# Mutating a nanobody against a DUF2187 protein

The target was a DUF2187 domain-containing protein from Lactobacillales: MEIVDYLAKRVKIVSIENKIWIGRVSDYTTSADNDDEGEYICITPESGKLQGQPVVFYPNEIKKIELI

The starting binder was this nanobody: QVQLQESGGGLVQAGGSLKLSCTASGLTISKYALGWFRQIARKKREFVASIFLNGRFTNYLDSVKGRFIISRDDAKNTLYLQMNSLKPEDTAVYYCAARRRSRALYDAEDYDYWGQGTQVTVSS

The predicted pose of the binder on its target:
């Protein structure tokens, strides 16, 4: 599943650090727009220490992502 | 040999400002997610701020947001923390840290390299 498919949707992410992130995917950036350093999405977490602040996820940093 | 060295700590009155520096050697900071943590006695290191993706993204602990500014100078291989409107509860040892991955995190155990720390003491 491509990470761009989650843009604007509310998700639950389990990261490679085994941490749970819940929030809306607020941005998607292509590898080209990231100086060819890979595509990513941003989550705006709904709670926790980074609530309301964008958190970047590359595909290889996501163990599991699901719509909620 | 990777080394992170903090400087700029000290004693300051409440309401005052300090600017911390962290100079890296043995690594190029532009390739790392960078962060500041602080340790208040008998507590684990607390996330303060992080910066990644060449400065495009910064994150802050809620209690310092709007008062602290993280920044970096890649030419000087140096990370900064501008601390304004300081409060006695900001008193801590401040550590800089680096993580090889680009995504910044808020848990100290996810960072690979650490400085020795610099003391910041805020008196009332």
């Amino acid at each position: 599943m491509e990470i761009v498919d989650y843009l604007a949707k509310r998700v639950k992410i389990v990261s490679i650090e085994n941490k749970i992130w819940i929030g809306r995917v607020s941005d998607y950036t292509t590898s080209a727009d990231n100086d060819d350093e890979g595509e990513y999405i941003c989550i705006t977490p709904e709670s926790g220490k980074l609530q309301g602040q964008p958190v970047v996820f590359y595909p290889n940093e996501i163990k599991k992502i699901e719509l909620i | 040999q990777v080394q992170l060295q903090e400087s700029g700590g000290g004693l300051v009155q409440a309401g005052g400002s300090l600017k911390l520096s962290c100079t890296a050697s043995g690594l190029t900071i532009s390739k790392y997610a960078l962060g500041w943590f602080r340790q208040i006695a008998r507590k684990k290191r607390e996330f303060v701020a992080s910066i990644f993706l060449n400065g495009r993204f910064t994150n802050y602990l809620d209690s310092v947001k709007g008062r602290f500014i993280i920044s970096r100078d890649d030419a000087k291989n140096t990370l900064y923390l501008q601390m304004n409107s300081l409060k006695p509860e900001d008193t801590a040892v401040y550590y800089c840290a680096a993580r090889r991955r680009s995504r910044a995190l808020y848990d100290a155990e996810d960072y690979d390299y650490w400085g020795q720390g610099t003391q910041v003491t805020v008196s009332s």

The site centred on target strands carrying Trp21, Tyr40 and Val56, with charged residues such as Glu17, Lys19, Asp35 and Glu61 nearby. The nanobody reached it mainly through two binding loops, CDR2 and CDR3. Numbering runs sequentially along each chain, without an antibody scheme.

Every structure and effect on binding described here was computationally predicted, and none was measured.

## p.Asn54Arg/p.Phe57Tyr

These CDR2 mutations were predicted to strengthen binding and were kept. Asn54 had lacked a steady partner, whereas arginine hydrogen-bonded to target Asn34 and formed a salt bridge with Asp35. Tyr57 preserved the ring's packing against target Tyr40, Cys42, Pro54 and Val56, adding a hydrogen bond to Asp27. Either gain could have helped.

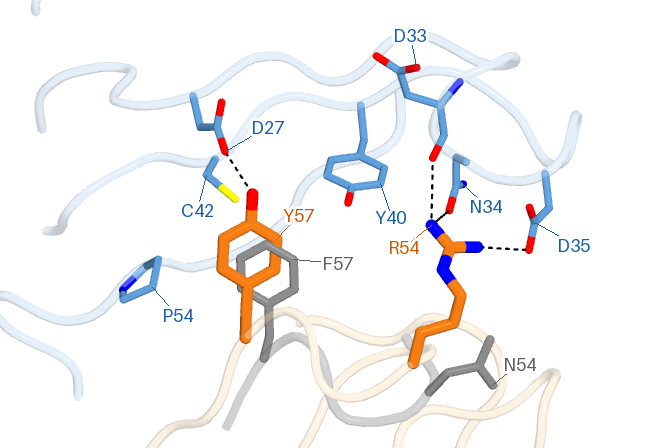
p.Asn54Arg/p.Phe57Tyr near target Asp27, Asn34, Asp35 and Tyr40, with old side chains gray, new ones orange and target residues blue. These views use one predicted model apiece and draw its polar contacts as dashes; the description keeps to bonds found in a majority of the models.

## p.Arg99Leu/p.Asp110Tyr

Predicted binding weakened sharply against the best design so far, and this CDR3 pair was dropped. Arg99 and Asp110 had formed salt bridges with target Glu17 and Lys19, respectively, which uncharged replacements cannot do. The variant could not be placed reliably, so that explanation remained an inference.

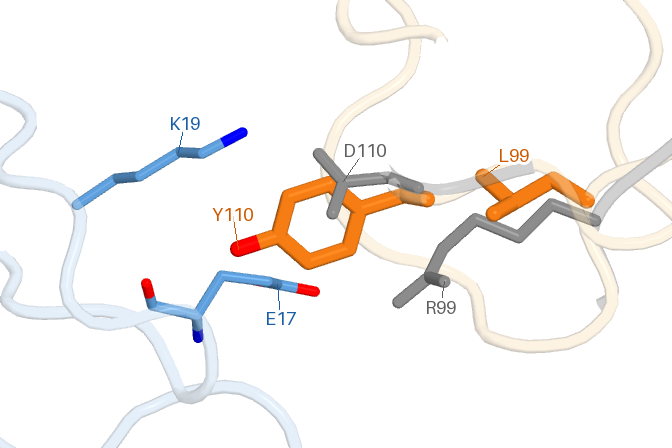
p.Arg99Leu/p.Asp110Tyr laid onto the earlier pose, beside target Glu17 and Lys19.

## p.Phe52Ser/p.Tyr57Arg

This design was predicted to weaken binding greatly and was discarded. Both CDR2 rings had rested against target Tyr40 and Val56. No dependable pose emerged, but a small serine and a charged arginine would plausibly cover that hydrophobic surface poorly.

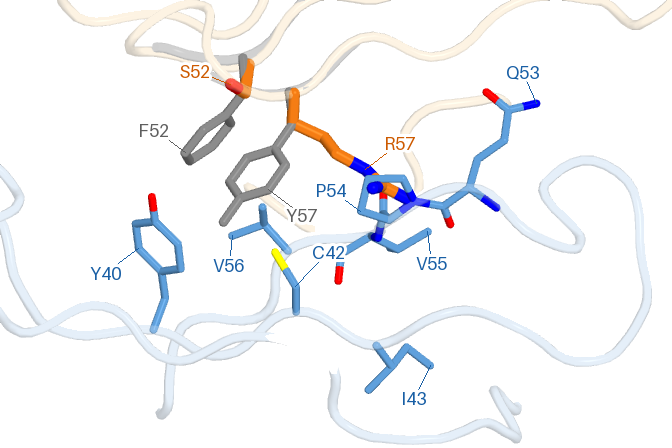
p.Phe52Ser/p.Tyr57Arg overlaid on the earlier pose, near target Tyr40, Cys42 and Val56.

## p.Arg56Thr/p.Tyr57Met

A large loss in predicted binding ruled out this pair. In CDR2, Arg56 had hydrogen-bonded to target Tyr40, which the binder's Tyr57 also touched. Methionine is hydrophobic but lacks tyrosine's flat ring and hydroxyl, a possible cost that the uncertain pose could not confirm.

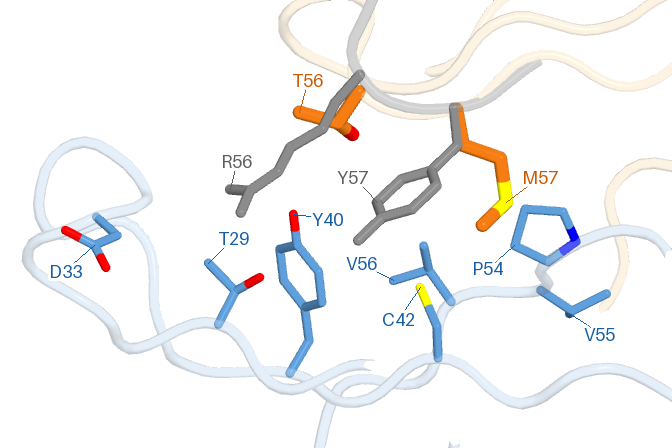
p.Arg56Thr/p.Tyr57Met superimposed on the earlier pose, near target Tyr40, Pro54 and Val56.

## p.Leu53Lys/p.Leu105Val

Together these mutations were predicted to strengthen binding, and both were carried forward. Leu53 in CDR2 had only grazed target Tyr58; lysine hydrogen-bonded to Asn34 and paired with acidic Glu37. In CDR3, Val105 lay against target Glu17, where leucine had merely brushed Leu50. These gains apparently outweighed binder Arg54 losing touch with target Asn34.

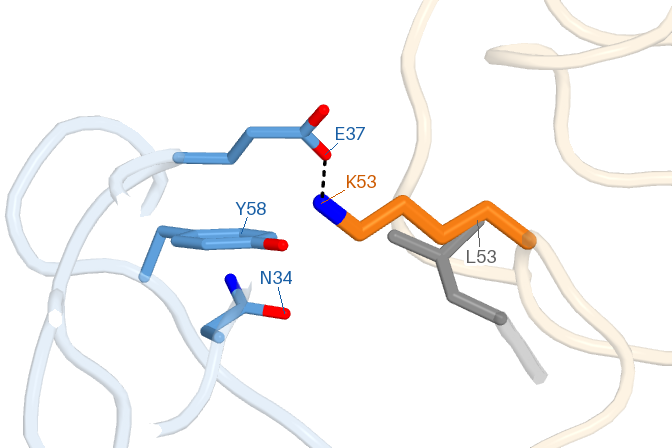
p.Leu53Lys with target Asn34, Glu37 and Tyr58.

## p.Tyr106Trp/p.Glu109Trp

The two CDR3 tryptophans weakened predicted binding and were not kept. Tyr106 had packed against target Trp21, Leu50 and Val55, while the bulkier ring touched Lys49 and Leu50. Binder position 109 gave up a salt bridge to target Lys19 and found no stable replacement.

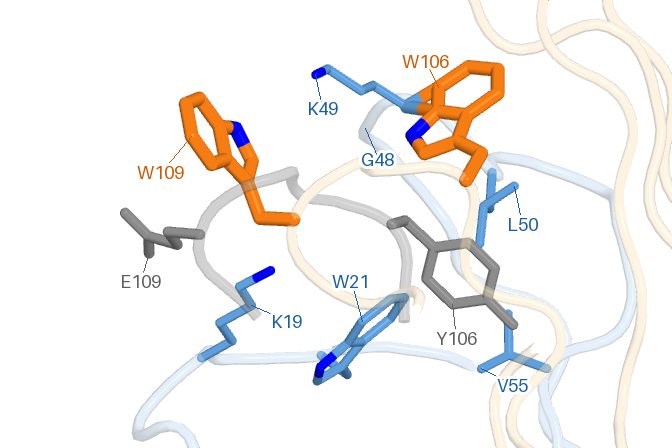
p.Tyr106Trp/p.Glu109Trp among target Lys19, Trp21, Lys49 and Leu50.

## p.Arg103Thr/p.Tyr106Pro

This CDR3 pair was predicted to strengthen binding greatly, giving a new best design so far. Arg103 had formed salt bridges with target Glu17 and Glu61; threonine instead hydrogen-bonded to Glu61 and nestled against Val56 and Tyr58. Pro106 contacted target Trp21, Lys49 and Leu50. Compact residues may have seated the loop better, with proline also limiting its flexibility.

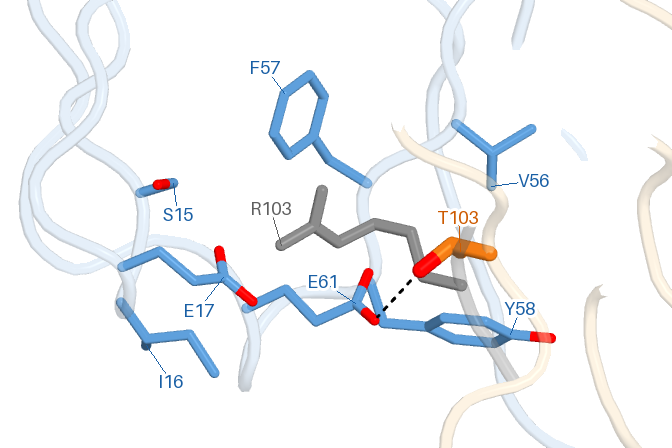
p.Arg103Thr beside target Glu17, Val56, Tyr58 and Glu61.

## p.Ala33Leu/p.Asp107Glu

Predicted binding strengthened, so both mutations stayed. Position 33 in CDR1 made no lasting target contact before or after. In CDR3, the longer Glu107 kept the salt bridge to target Lys19 but lost the one to Lys49. These contacts did not explain the gain, although binder Arg101 also switched from target Glu61 to Glu17.

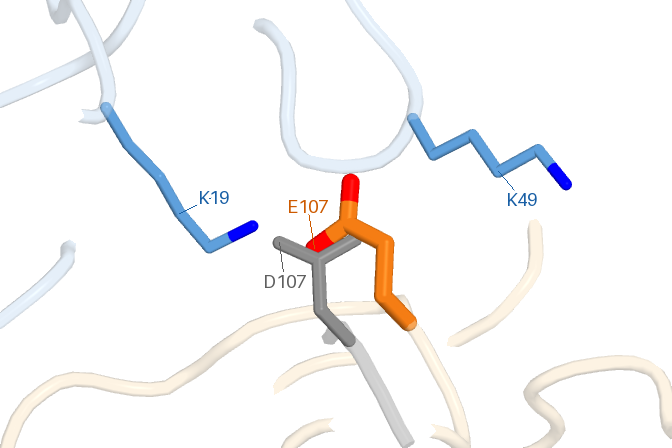
p.Asp107Glu with target Lys19 and Lys49.

## p.Ser102Arg/p.Asp110Glu

Lengthening these CDR3 side chains was predicted to weaken binding substantially, and neither was retained. Arg102 preserved serine's contacts and added a hydrogen bond to target Tyr58. Glu110, however, lost the bridge to target Lys19 and pressed against Glu17, possibly leaving repulsion between the acids uncompensated.

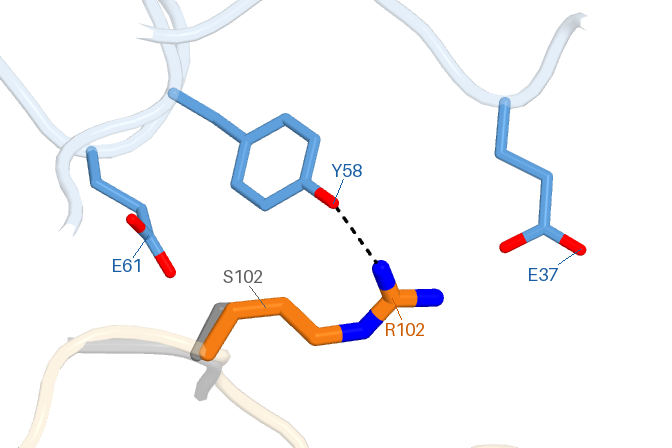
p.Ser102Arg near target Glu37, Tyr58 and Glu61.

## p.Thr103Arg/p.Pro106Tyr

Restoring these starting residues greatly weakened predicted binding, so threonine and proline stayed. Arg103 regained its salt bridges but lost threonine's hydrogen bonds to target Glu61 and the Val56 backbone, along with packing against Trp21. Tyr106 touched the same target residues as proline, though it would constrain the loop less.

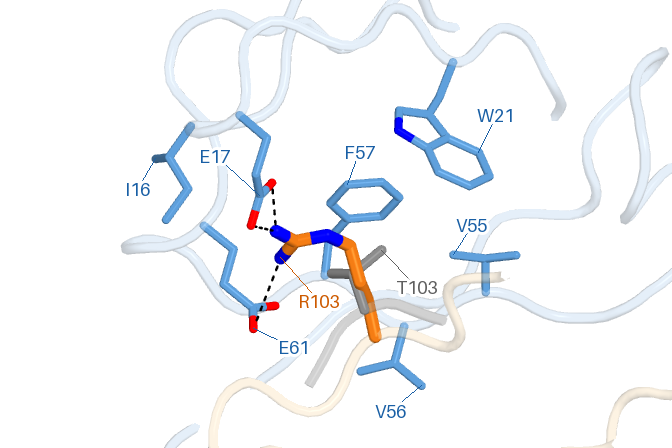
p.Thr103Arg among target Glu17, Trp21, Val56 and Glu61.

## p.Thr103Arg/p.Glu107Asp

This design was also expected to bind far more weakly and was set aside. Binder Arg103 bridged to target Glu17 and Glu61, and binder Asp107 recovered target Lys49. The extra salt bridges apparently could not replace threonine's hydrogen bonds and close fit, even with Pro106 still in the loop.

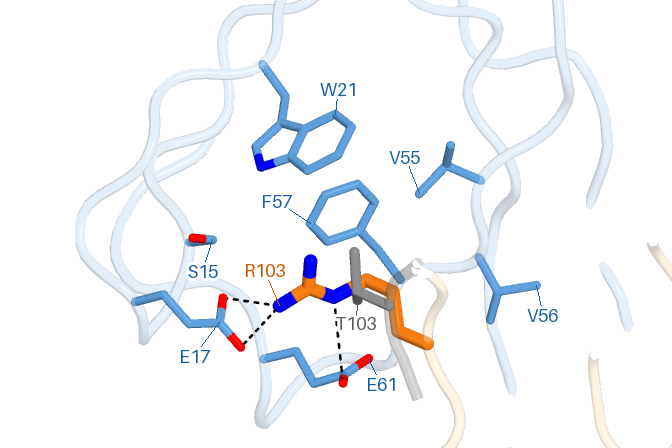
p.Thr103Arg with target Glu17, Val55, Phe57 and Glu61.

## p.Arg101Tyr/p.Asp110Thr

Removing these two CDR3 charges was predicted to weaken binding, and the design was dropped. Tyr101 retained arginine's packing against target Ile16 and Glu17, without the salt bridge. Thr110 lost the pairing with target Lys19 and only skimmed Glu17.

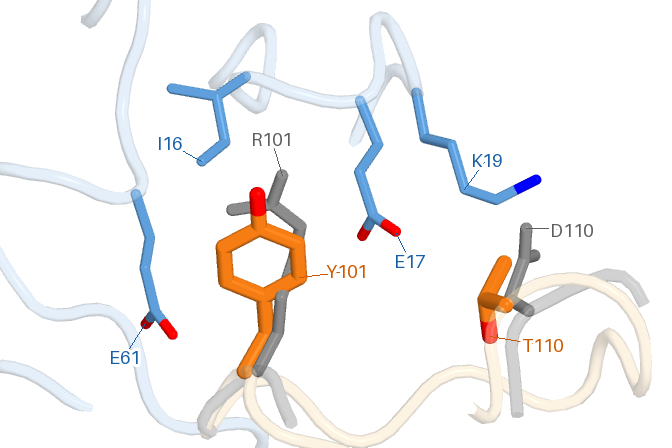
p.Arg101Tyr/p.Asp110Thr beside target Ile16, Glu17 and Lys19.

## p.Arg99Lys/p.Thr103Ser

Modelled binding weakened steeply with this conservative pair, which was rejected. Lys99 maintained the salt bridge to target Glu17. Ser103 hydrogen-bonded to that same glutamate but lost threonine's links to target Trp21, Val56 and Glu61. Threonine's methyl group may both supply packing and orient its hydroxyl, though the lysine could share the blame.

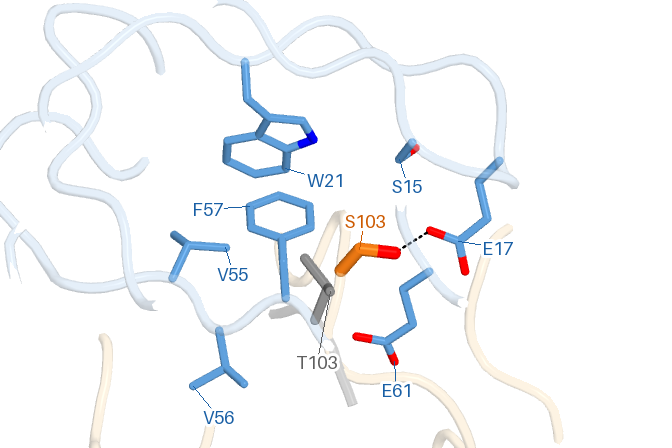
p.Thr103Ser near target Glu17, Trp21, Phe57 and Glu61.

## p.Arg101Met/p.Ser102Thr

These CDR3 mutations were predicted to weaken binding and went no further. Met101 packed against target Ile16, Glu17 and Glu61 but could not reproduce arginine's salt bridge. Thr102 added a hydrogen bond to target Glu61. As with tyrosine at binder position 101, packing seemed an incomplete substitute for charge.

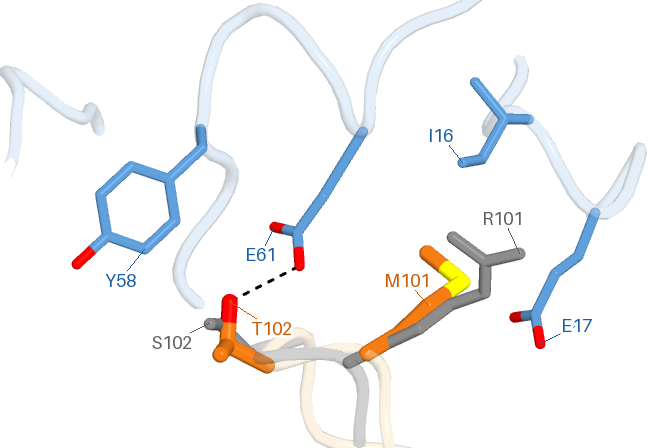
p.Arg101Met/p.Ser102Thr with target Ile16, Glu17, Tyr58 and Glu61.

## p.Arg99Asn/p.Asp110Ala

Much weaker predicted binding left the best design so far unchanged. Neither shorter, neutral CDR3 residue held a steady contact, and their predecessors' bridges to target Glu17 and Lys19 were gone. This again suggested that at least one of those charge pairs mattered.

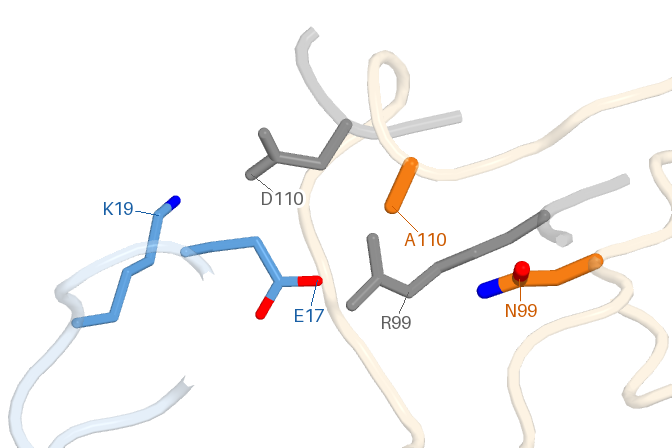
p.Arg99Asn/p.Asp110Ala beside target Glu17 and Lys19.

## p.Thr103Arg/p.Val105Ala

This combination was predicted to weaken binding severely and was discarded. Arginine again sacrificed the hydrogen bonds of binder Thr103. Val105 had rested against target Lys19 and Trp21, which alanine seemed too short to reach.

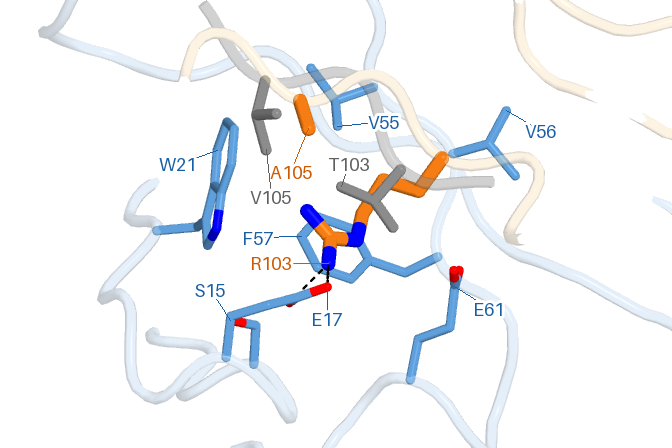
p.Thr103Arg/p.Val105Ala among target Glu17, Trp21, Val56 and Phe57.

## p.Arg54Lys/p.Pro106Lys

The two lysines greatly weakened computed binding and were not adopted. In CDR2, Lys54 kept salt bridges to target Asp35 and Glu37 but lost the hydrogen bond to Asn34. In CDR3, Lys106 lost proline's contact with target Leu50 and sat against Lys49, where like charges may have repelled.

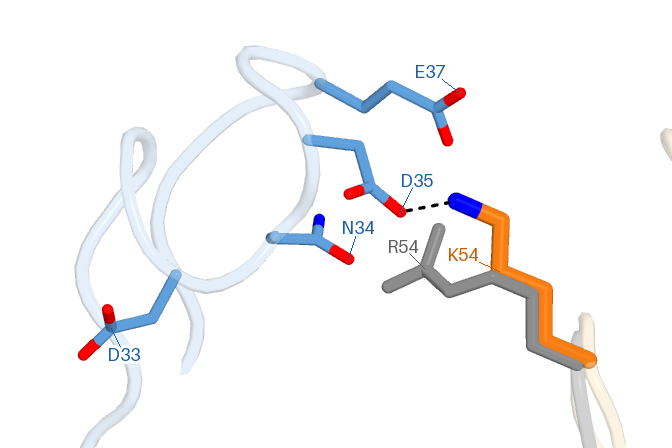
p.Arg54Lys near target Asn34, Asp35 and Glu37.

## The final design

The best design overall emerged from the p.Ala33Leu/p.Asp107Glu step: QVQLQESGGGLVQAGGSLKLSCTASGLTISKYLLGWFRQIARKKREFVASIFKRGRYTNYLDSVKGRFIISRDDAKNTLYLQMNSLKPEDTAVYYCAARRRSTAVPEAEDYDYWGQGTQVTVSS

It also carried p.Asn54Arg/p.Phe57Tyr, p.Leu53Lys/p.Leu105Val and p.Arg103Thr/p.Tyr106Pro. It was predicted to bind far more strongly than the starting nanobody, with a confidently modelled interface.

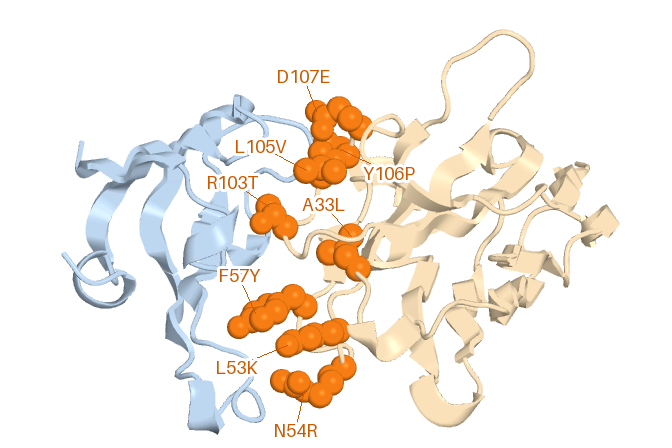
The final complex, with the target pale blue, the binder pale orange and side chains that differ from the start as orange spheres.

## What this target wants from a binder

Because mutations came in pairs, preferences at single positions remain inferences. In CDR2, the predictions favored aromatic Phe52 and Tyr57 over the target's Tyr40 and Val56 patch. They also favored Arg54, which combined salt bridges to target Asp35 and Glu37 with a hydrogen bond to Asn34.

In CDR3, they favored a compact centre: Thr103 hydrogen-bonding to target Glu61 and the Val56 backbone, Val105 against target Lys19 and Trp21, and Pro106 against target Lys49 and Leu50. Complementary charges flanked it, with binder Arg99 and Arg101 facing target Glu17, and binder Glu107 and Asp110 facing target Lys19.

The predictions argued against removing the CDR2 rings, neutralizing the charges at binder positions 99, 101 and 110, or putting large side chains at 103 and 106. Even conservative swaps appeared in designs with much weaker predicted binding, and extra salt bridges did not appear to make up for a poorer fit.